A nanobody against the protein component of ribonuclease P

This site asks a binder to cover exposed hydrophobic and aromatic side chains while accommodating the lysines and arginines on the loops beside them. The target is the protein component of ribonuclease P from Gammaproteobacteria, and the binder is a 126-residue nanobody. All structures and outcomes here come from computation, and none has been checked by experiment.

Target sequence: MLGFTKRSRLLNACDYQAVFAGPTARASHPNILLLARSNDLGCPRLGLVIAKKNVRQACQRNRIKRVIRESFRHQQDYIGSIDVIVLARRNLDQLSNPELFQLLSKQWRRLHKSQNKHDKADRISAQS

Starting nanobody: QVQLQESGGGLVMTGGSLRLSCAVSGRTSSIFIMAWFRQAPGKEREFVSGMLWKVEYTYSADSVKDRFTISRDKTKNTVYLQMNSLKPEDTAVYYCAAARFYVRLDDDRESAYDYWGQGTQVTVSS

In silico complex, binder last:
């Protein structure tokens, strides 16, 4: 059974700052943005930014948070050792739950590819 | 440290468009968020639109969200506010503002911003 473990919990304030200051991966979409930074923990951690200016209704913000957490929980092994912030953009709340899950699944794959490209570049630089 | 200079204001007819520019200079690496505020005569300064400095993530006040767009040109260190479908109630002095790191992204309080430009006047006539 996959669940939120203590090690895969939400980011604290310092963790948010680190990701925003130096992301190592991103996945962008008109309705959602994922930013990530590699960590040394061996597991992913999740942060959420569901701004009121982008999702006005509280019930919609809560629904979106639940869907993101559920999607993250099911994808933990695939996501890897990164701290991820998921940011809601305009009109994200117009998506149904099935559409949100499908979108997030695609974004986890794009994020994974983005991190792999970054890690490959780092290995090349370190071989100098 | 960071200097902000707005330009592009002026007189425009109702329904028209304007693009404001904010030239950003100095220690731009310290900037986390850029925003536009405005102040109409006799009113408090109010948030218009904001964005992350390093990535394209934006948010806007309800009154302008379908009409105004904030954006950035990284090659020129310039932030823009594209204002469409202008109304007389959009008449104000518009200010560019910048904040260093925050815990909270969508802060619309002017006290949360460290650097301010001098402002540029936008007047929308009927």
């Amino acid at each position: 059974m996959l669940g939120f473990t203590k090690r895969s919990r939400l980011l604290n304030a310092c963790d948010y700052q680190a990701v925003f200051a130096g992301p190592t991966a991103r996945a962008s979409h008109p309705n959602i943005l994922l930013l990530a930074r590699s960590n040394d923990l061996g597991c992913p951690r999740l942060g959420l930014v569901i701004a009121k200016k982008n999702v006005r209704q509280a019930c919609q913000r809560n629904r979106i948070k639940r869907v993101i957490r559920e999607s993250f929980r099911h994808q933990q092994d695939y996501i890897g050792s990164i701290d991820v912030i998921v940011l809601a953009r305009r009109n994200l709340d117009q998506l149904s739950n099935p559409e949100l899950f499908q979108l997030l699944s695609k974004q986890w794959r794009r994020l994974h590819k983005s991190q792999n490209k970054h890690d490959k570049a780092d290995r090349i630089s370190a071989q100098s | 440290q960071v200097q902000l200079q707005e330009s592009g204001g002026g007189l425009v007819m109702t329904g028209g468009s304007l693009r404001l520019s904010c030239a950003v200079s100095g220690r731009t690496s310290s900037i986390f968020i850029m925003a536009w505020f405005r102040q109409a005569p006799g009113k408090e300064r109010e948030f218009v639109s904001g964005m992350l400095w390093k990535v394209e993530y934006t948010y806007s006040a309800d009154s302008v969200k379908d009409r105004f767009t904030i954006s950035r040109d990284k090659t020129k260190n310039t932030v823009y506010l594209q204002m469409n479908s202008l109304k007389p109630e959009d008449t104000a002095v518009y200010y560019c503002a910048a904040a260093r790191f925050y815990v909270r992204l969508d802060d619309d309080r002017e006290s949360a911003y460290d650097y301010w430009g001098q402002g540029t006047q936008v007047t929308v006539s009927s």

Numbering is sequential along each chain, with no antibody scheme applied. The target presents Tyr16, Gln17, Phe20 and Ala21 on a helix, Leu33, Leu35, Val49 and Leu87 on strands, and Lys52, Lys53, Arg56, Arg89 and Arg90 on loops. Each trial is built on the best design so far, called the parent, and compared with it.

Trial 1 makes K54I and V55D in CDR2, and the variant loses heavily on predicted affinity. In the parent, binder Lys54 hydrogen-bonds to the backbone of target Ala21, and binder Val55 rests against target Leu35. The variant cannot be placed reliably. Isoleucine offers no side-chain donor and aspartate brings charge to a hydrophobic contact, so either could be responsible.

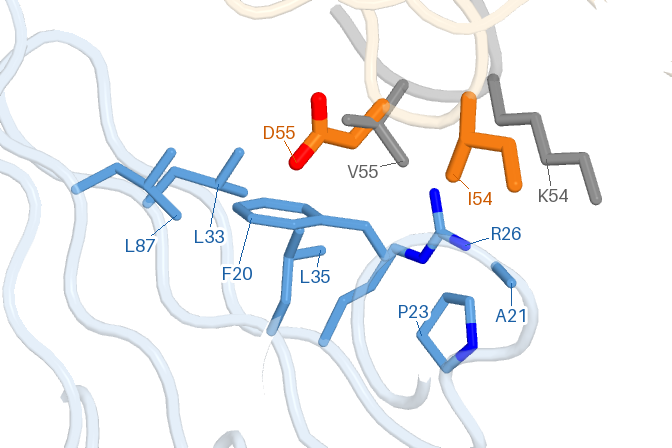
K54I and V55D overlaid on the parent's pose near target Phe20, Ala21 and Leu35, with old side chains gray, new ones orange and target residues blue, as in every close-up. Here and below, any dashes link polar atoms that lie close in one sampled model; some don't hold up in repeat predictions, and the text doesn't count them.

Trial 2, F101K with L105V in CDR3, shows better predicted binding. Binder Phe101 touches target Gln17, whereas lysine finds no lasting partner. Binder Leu105 reaches target Phe20 and Val49, and the smaller valine keeps only Val49. These reduced contacts do not explain the gain. Both mutations enter the parent.

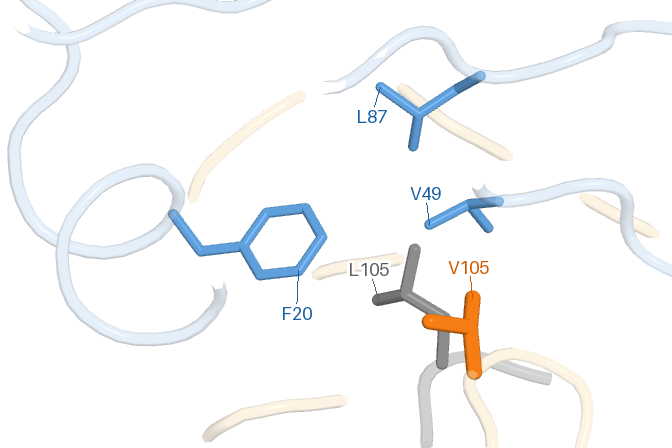
L105V beside target Phe20, Val49 and Leu87.

Trial 3 combines Y57I in CDR2 with D106Q in CDR3 and is predicted to bind far worse than the parent. Binder Tyr57 lies among target Val49, Ala51, Leu87, Ala88 and Arg89, hydrogen-bonding to Asn54 and the Ala88 backbone. Binder Asp106 hydrogen-bonds to the backbone of target Lys52 and Lys53. No dependable complex emerges once the ring and the charge are removed together.

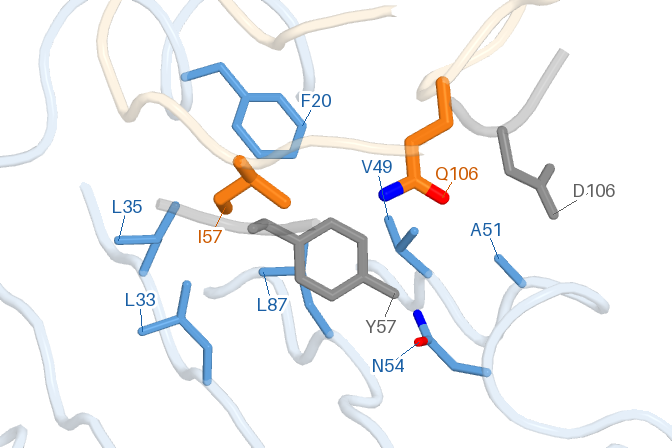
Y57I and D106Q with target Leu33, Val49, Ala51, Asn54 and Leu87.

In trial 4, Y57D alone is strongly detrimental to predicted binding. The variant has no trustworthy placement on the target. An acid might seem suited to so basic a protein, but much of what surrounds binder Tyr57 is hydrophobic. Aspartate probably leaves that space unfilled and is costly to strip of water.

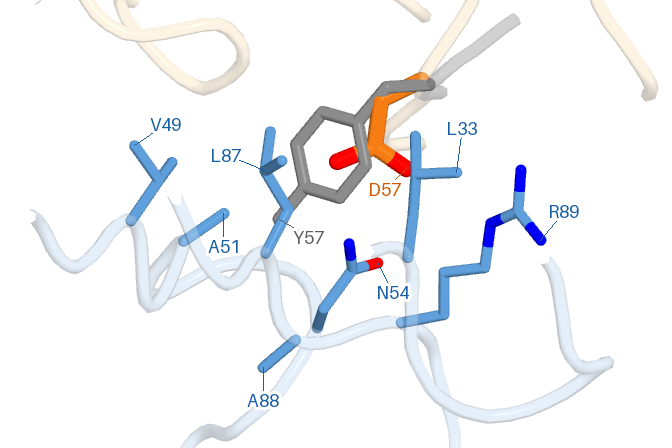
Y57D overlaid on the parent's pose among target Val49, Asn54, Leu87 and Arg89.

After Y59G in CDR2, trial 5, predicted binding deteriorates sharply. Binder Tyr59 lies against target Lys53, and with glycine the model cannot settle on a complex. An aromatic face is a good partner for a lysine's long chain, so losing it is a plausible cause, though glycine may also loosen the binder's backbone.

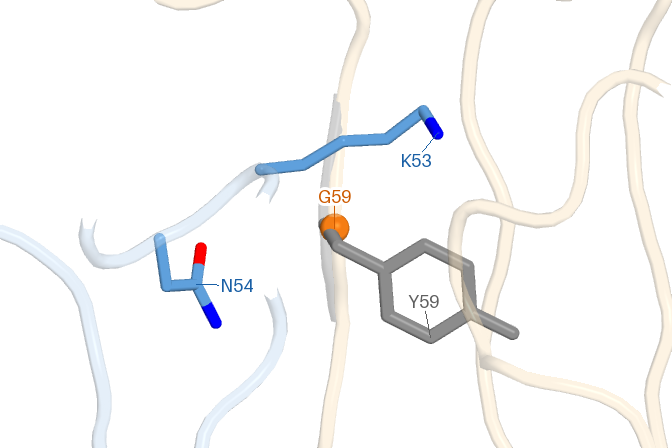
Y59G overlaid on the parent's pose beside target Lys53 and Asn54.

The computed effect of trial 6, F32L in CDR1 with R104W in CDR3, is greatly reduced target engagement. Binder Phe32 meets target Phe20, whereas leucine touches Gln17 and Ala21 instead. Tryptophan removes the like-charge approach of binder Arg104 to target Lys52 and Lys53 but makes no stable contact. Binder Tyr57 also loses target Val49, and binder Thr58 its backbone hydrogen bond to target Asn54. Any electrostatic relief is apparently outweighed, though the mutations cannot be separated.

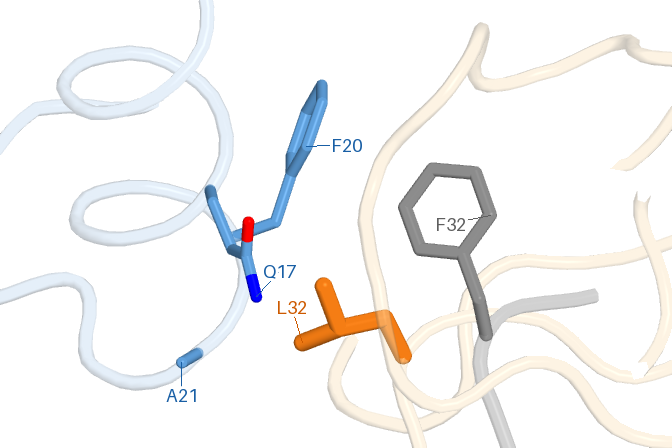
F32L beside target Gln17, Phe20 and Ala21.

Trial 7, F32Y alone, wins on predicted affinity. The binder's ring stays against target Phe20, and the added hydroxyl shows no hydrogen bond to the target. The new contacts are in CDR2, where binder Val55 reaches target Phe20, binder Tyr57 hydrogen-bonds to the backbone of target Ala51, and binder Tyr59 touches that same alanine. The benefit may be a subtle reseating of the nanobody. Tyr32 is carried forward.

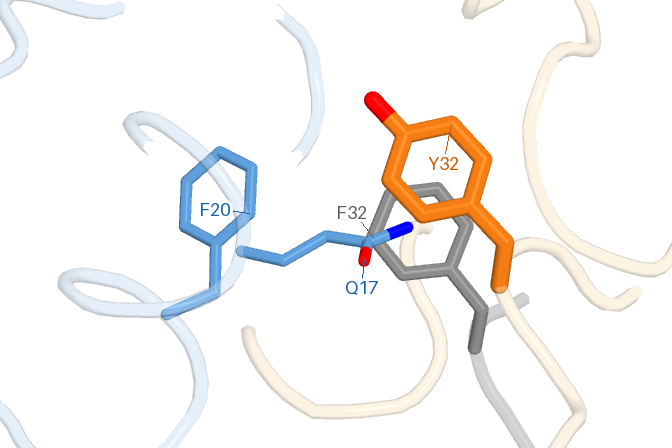
F32Y beside target Gln17 and Phe20.

Trial 8, D106L with D108N in CDR3, shows much poorer predicted binding. Binder Asp106 hydrogen-bonds to the backbone of target Lys52 and Lys53, while binder Asp108 forms a salt bridge with Lys53. Leucine instead contacts target Val49, and asparagine only grazes Lys53. The nanobody shifts, gaining target Pro23 and Arg26 while binder Phe47 loses target Lys53. The acids, taken together, appear to anchor this basic loop.

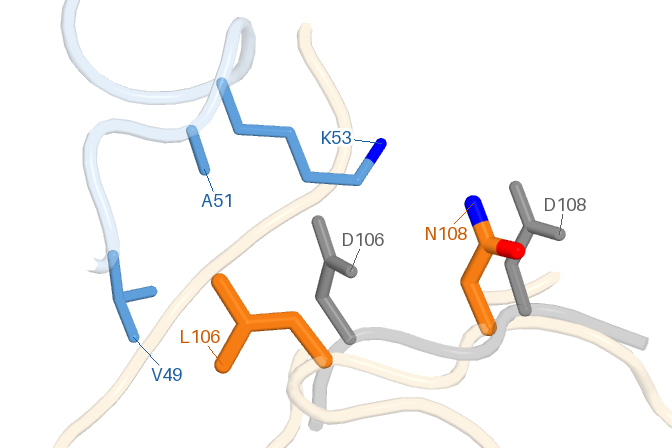
D106L and D108N near target Val49, Ala51 and Lys53, with the parent overlaid on the variant's pose.

Trial 9 makes R100K and E110D in CDR3 and is predicted to bind about as well as the parent. Neither position holds a persistent target contact before or after, and each keeps its charge, which fits the lack of effect. The parent is retained.

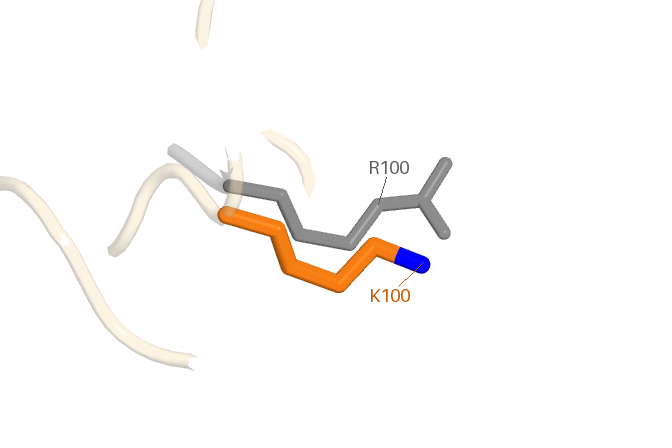
R100K, with no target residue near enough to draw.

In trial 10, L52N in CDR2 with V105I in CDR3 is severely detrimental to predicted binding. Binder Leu52 covers target Phe20 and binder Val105 touches target Val49, but the variant yields no credible complex. Putting a polar amide against a phenyl ring is the more drastic chemical change, although the extra bulk of isoleucine cannot be cleared of blame.

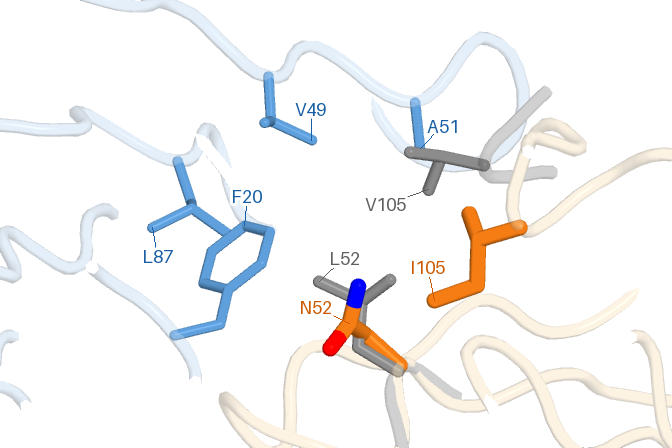
L52N and V105I overlaid on the parent's pose near target Phe20, Val49, Ala51 and Leu87.

After Y57W, trial 11, predicted binding deteriorates greatly. Binder Tyr57 by now hydrogen-bonds to target Asn54 and the backbones of Ala51 and Ala88, and tryptophan leaves the placement unresolved. Aromatic character alone seems insufficient, perhaps because the indole is too wide and lacks the hydroxyl.

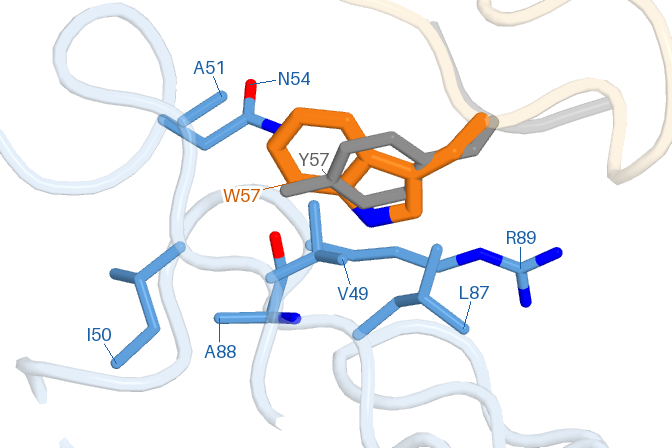
Y57W overlaid on the parent's pose among target Val49, Ala51, Asn54, Leu87 and Ala88.

The computed effect of trial 12, Y57L with Y59T, is far weaker engagement. No reliable complex forms in the model. Leucine is hydrophobic but cannot reproduce the side-chain hydrogen bonding of binder Tyr57, and threonine offers target Ala51 and Lys53 much less surface than binder Tyr59. Either loss might suffice.

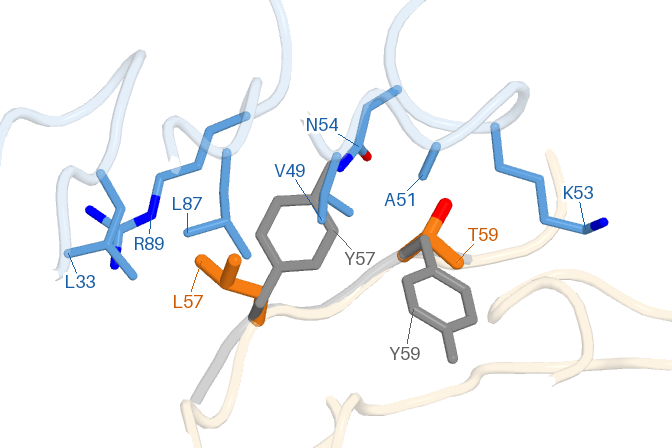
Y57L and Y59T overlaid on the parent's pose near target Val49, Lys53, Asn54 and Leu87.

Trial 13, Y32F with V55L, loses heavily on predicted affinity. Binder Tyr32 touches target Phe20, binder Val55 sits between target Phe20 and Leu35, and the variant has no convincing placement. Reverting to Phe32 merely restores the trial 2 design, which does dock, so V55L is the likely cause. The space may be too tight for leucine.

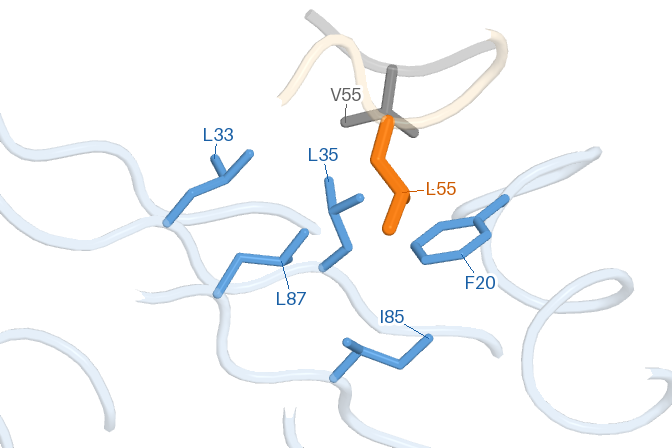
V55L overlaid on the parent's pose among target Phe20, Leu33, Leu35 and Leu87.

Trial 14, Y32F with Y57K, shows much poorer predicted binding. Again the complex is undetermined, and the same comparison with trial 2 points to Y57K. Lysine replaces the rigid ring of binder Tyr57 with a flexible cation beside target Leu87 and Arg89, probably sacrificing fit and adding repulsion.

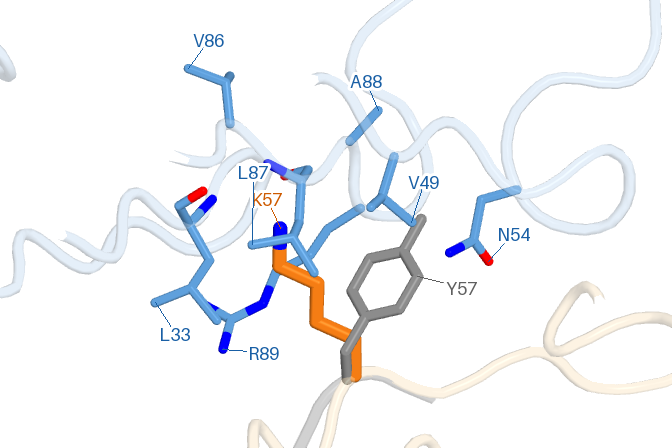
Y57K overlaid on the parent's pose near target Asn54, Leu87, Ala88 and Arg89.

Trial 15 pairs V105P with A112L in CDR3 and is predicted to bind better than the parent. Binder Pro105 keeps valine's contact with target Val49, adds Ala51, and makes a backbone hydrogen bond to Lys53. Binder position 112 has no consistent target contact either way. Binder Tyr32 gains target Ala21, binder Tyr57 gains target Leu33 and binder Tyr102 gains target Tyr16, while the CDR2 tyrosines release target Ala51. Proline may hold the loop in a useful shape, but an indirect contribution from Leu112 remains possible. Both are carried forward.

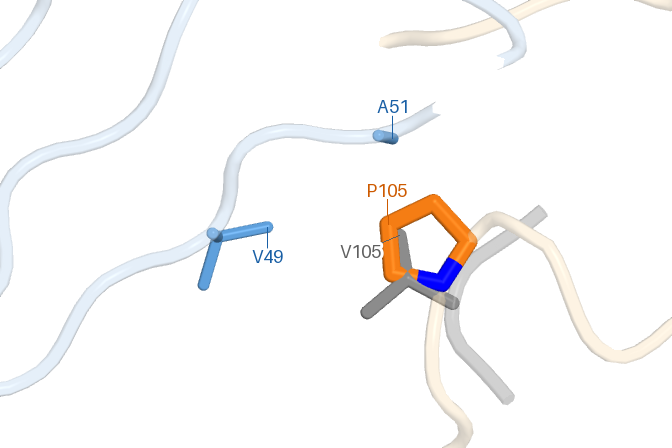
V105P beside target Val49 and Ala51.

In trial 16, Y102L in CDR3 is strongly detrimental to predicted binding. Binder Tyr102 spans target Tyr16, Gln17 and Phe20, with a backbone hydrogen bond to Gln17. Leucine retains only Phe20, and binder Tyr32 and Lys54 both lose target Ala21. A broad ring seems needed to cover this helix face and keep the neighboring loops seated.

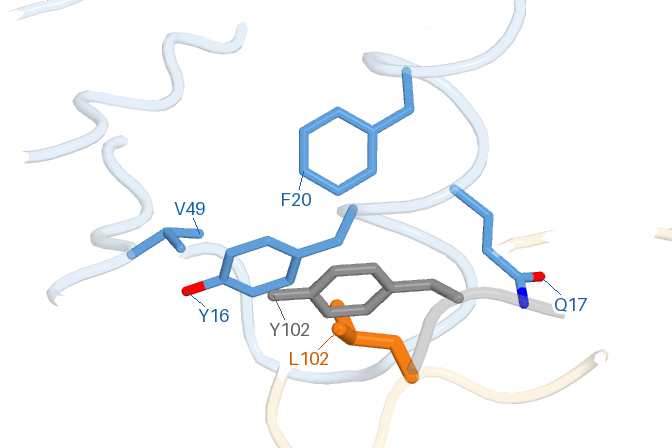
Y102L with target Tyr16, Gln17, Phe20 and Val49.

After Y32H, trial 17, predicted binding remains comparable. Binder Tyr32 contacts target Gln17, Phe20 and Ala21, while histidine keeps Gln17 and hydrogen-bonds to its backbone. The polar bond plausibly offsets the lost surface, so direct contact with Phe20 appears dispensable here. The parent keeps tyrosine.

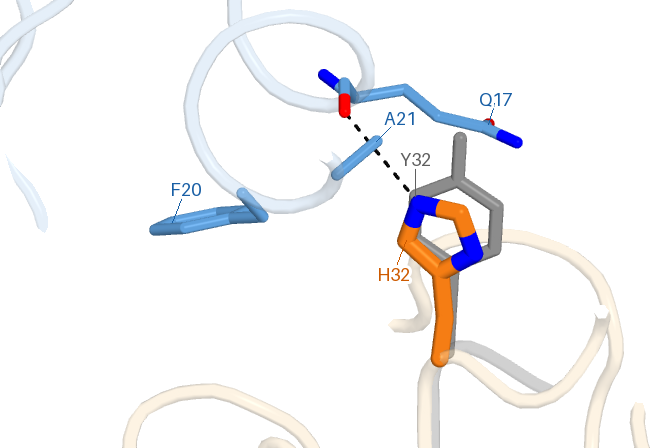
Y32H beside target Gln17, Phe20 and Ala21.

The computed effect of trial 18, K54N with P105L, is reduced engagement. Binder Lys54 leans on target Ala21, and asparagine hydrogen-bonds to that residue's backbone instead. Binder Leu105 keeps target Val49 and the backbone bond to Lys53 but gives up Ala51. Binder Glu56 gains a backbone hydrogen bond to target Arg89, while binder Tyr102 loses its own to target Gln17. This fits a shaping role for proline without isolating it, and neither mutation is kept.

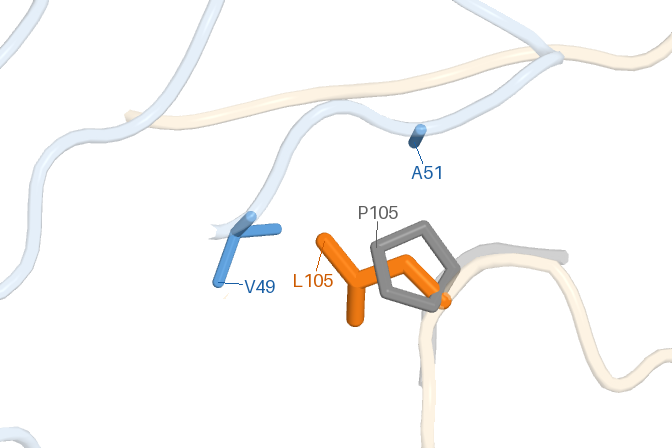
P105L beside target Val49 and Ala51.

The best design overall comes from trial 15 and differs from the start by F32Y, F101K, L105P and A112L. It is predicted to bind far better than the starting nanobody, and its interface is modelled with confidence.

Final nanobody: QVQLQESGGGLVMTGGSLRLSCAVSGRTSSIYIMAWFRQAPGKEREFVSGMLWKVEYTYSADSVKDRFTISRDKTKNTVYLQMNSLKPEDTAVYYCAAARKYVRPDDDRESLYDYWGQGTQVTVSS

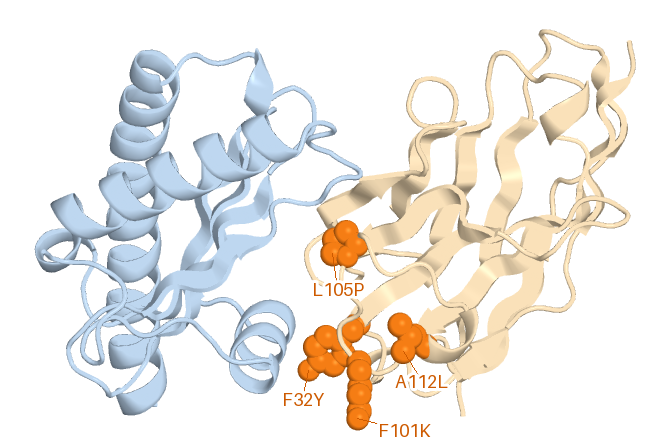
The whole final complex, with the target pale blue, the binder pale orange and side chains that differ from the start as orange spheres.

The predictions favor a binder that keeps tyrosine at 57, combining hydrophobic contact near target Leu33 and Leu87 with hydrogen bonds to target Asn54 and Ala88. Every variant replacing it fares far worse. Against the target's helix, they favor tyrosine at binder 102 and a polar aromatic, tyrosine or histidine, at binder 32. Binder Leu52 and Val55 supply compact hydrophobic cover for target Phe20 and Leu35. At binder 105, proline facing target Val49 and Ala51 is preferred, on evidence from paired mutations.

For the target's basic loops, the predictions favor binder Tyr59 against target Lys53, with binder Asp106 and Asp108 addressing the loop's backbone and charge. The binder's framework adds Phe47 against target Lys53 and salt bridges from Asp62 and Asp66 to target Arg56 and Arg90, though no trial probes these. The changes to avoid are removing the tyrosine rings at binder 57, 59 or 102, enlarging 55 or 57, and neutralizing both CDR3 acids at 106 and 108. Polar replacements at binder 52 or 55 also look risky, although each is seen only alongside another mutation.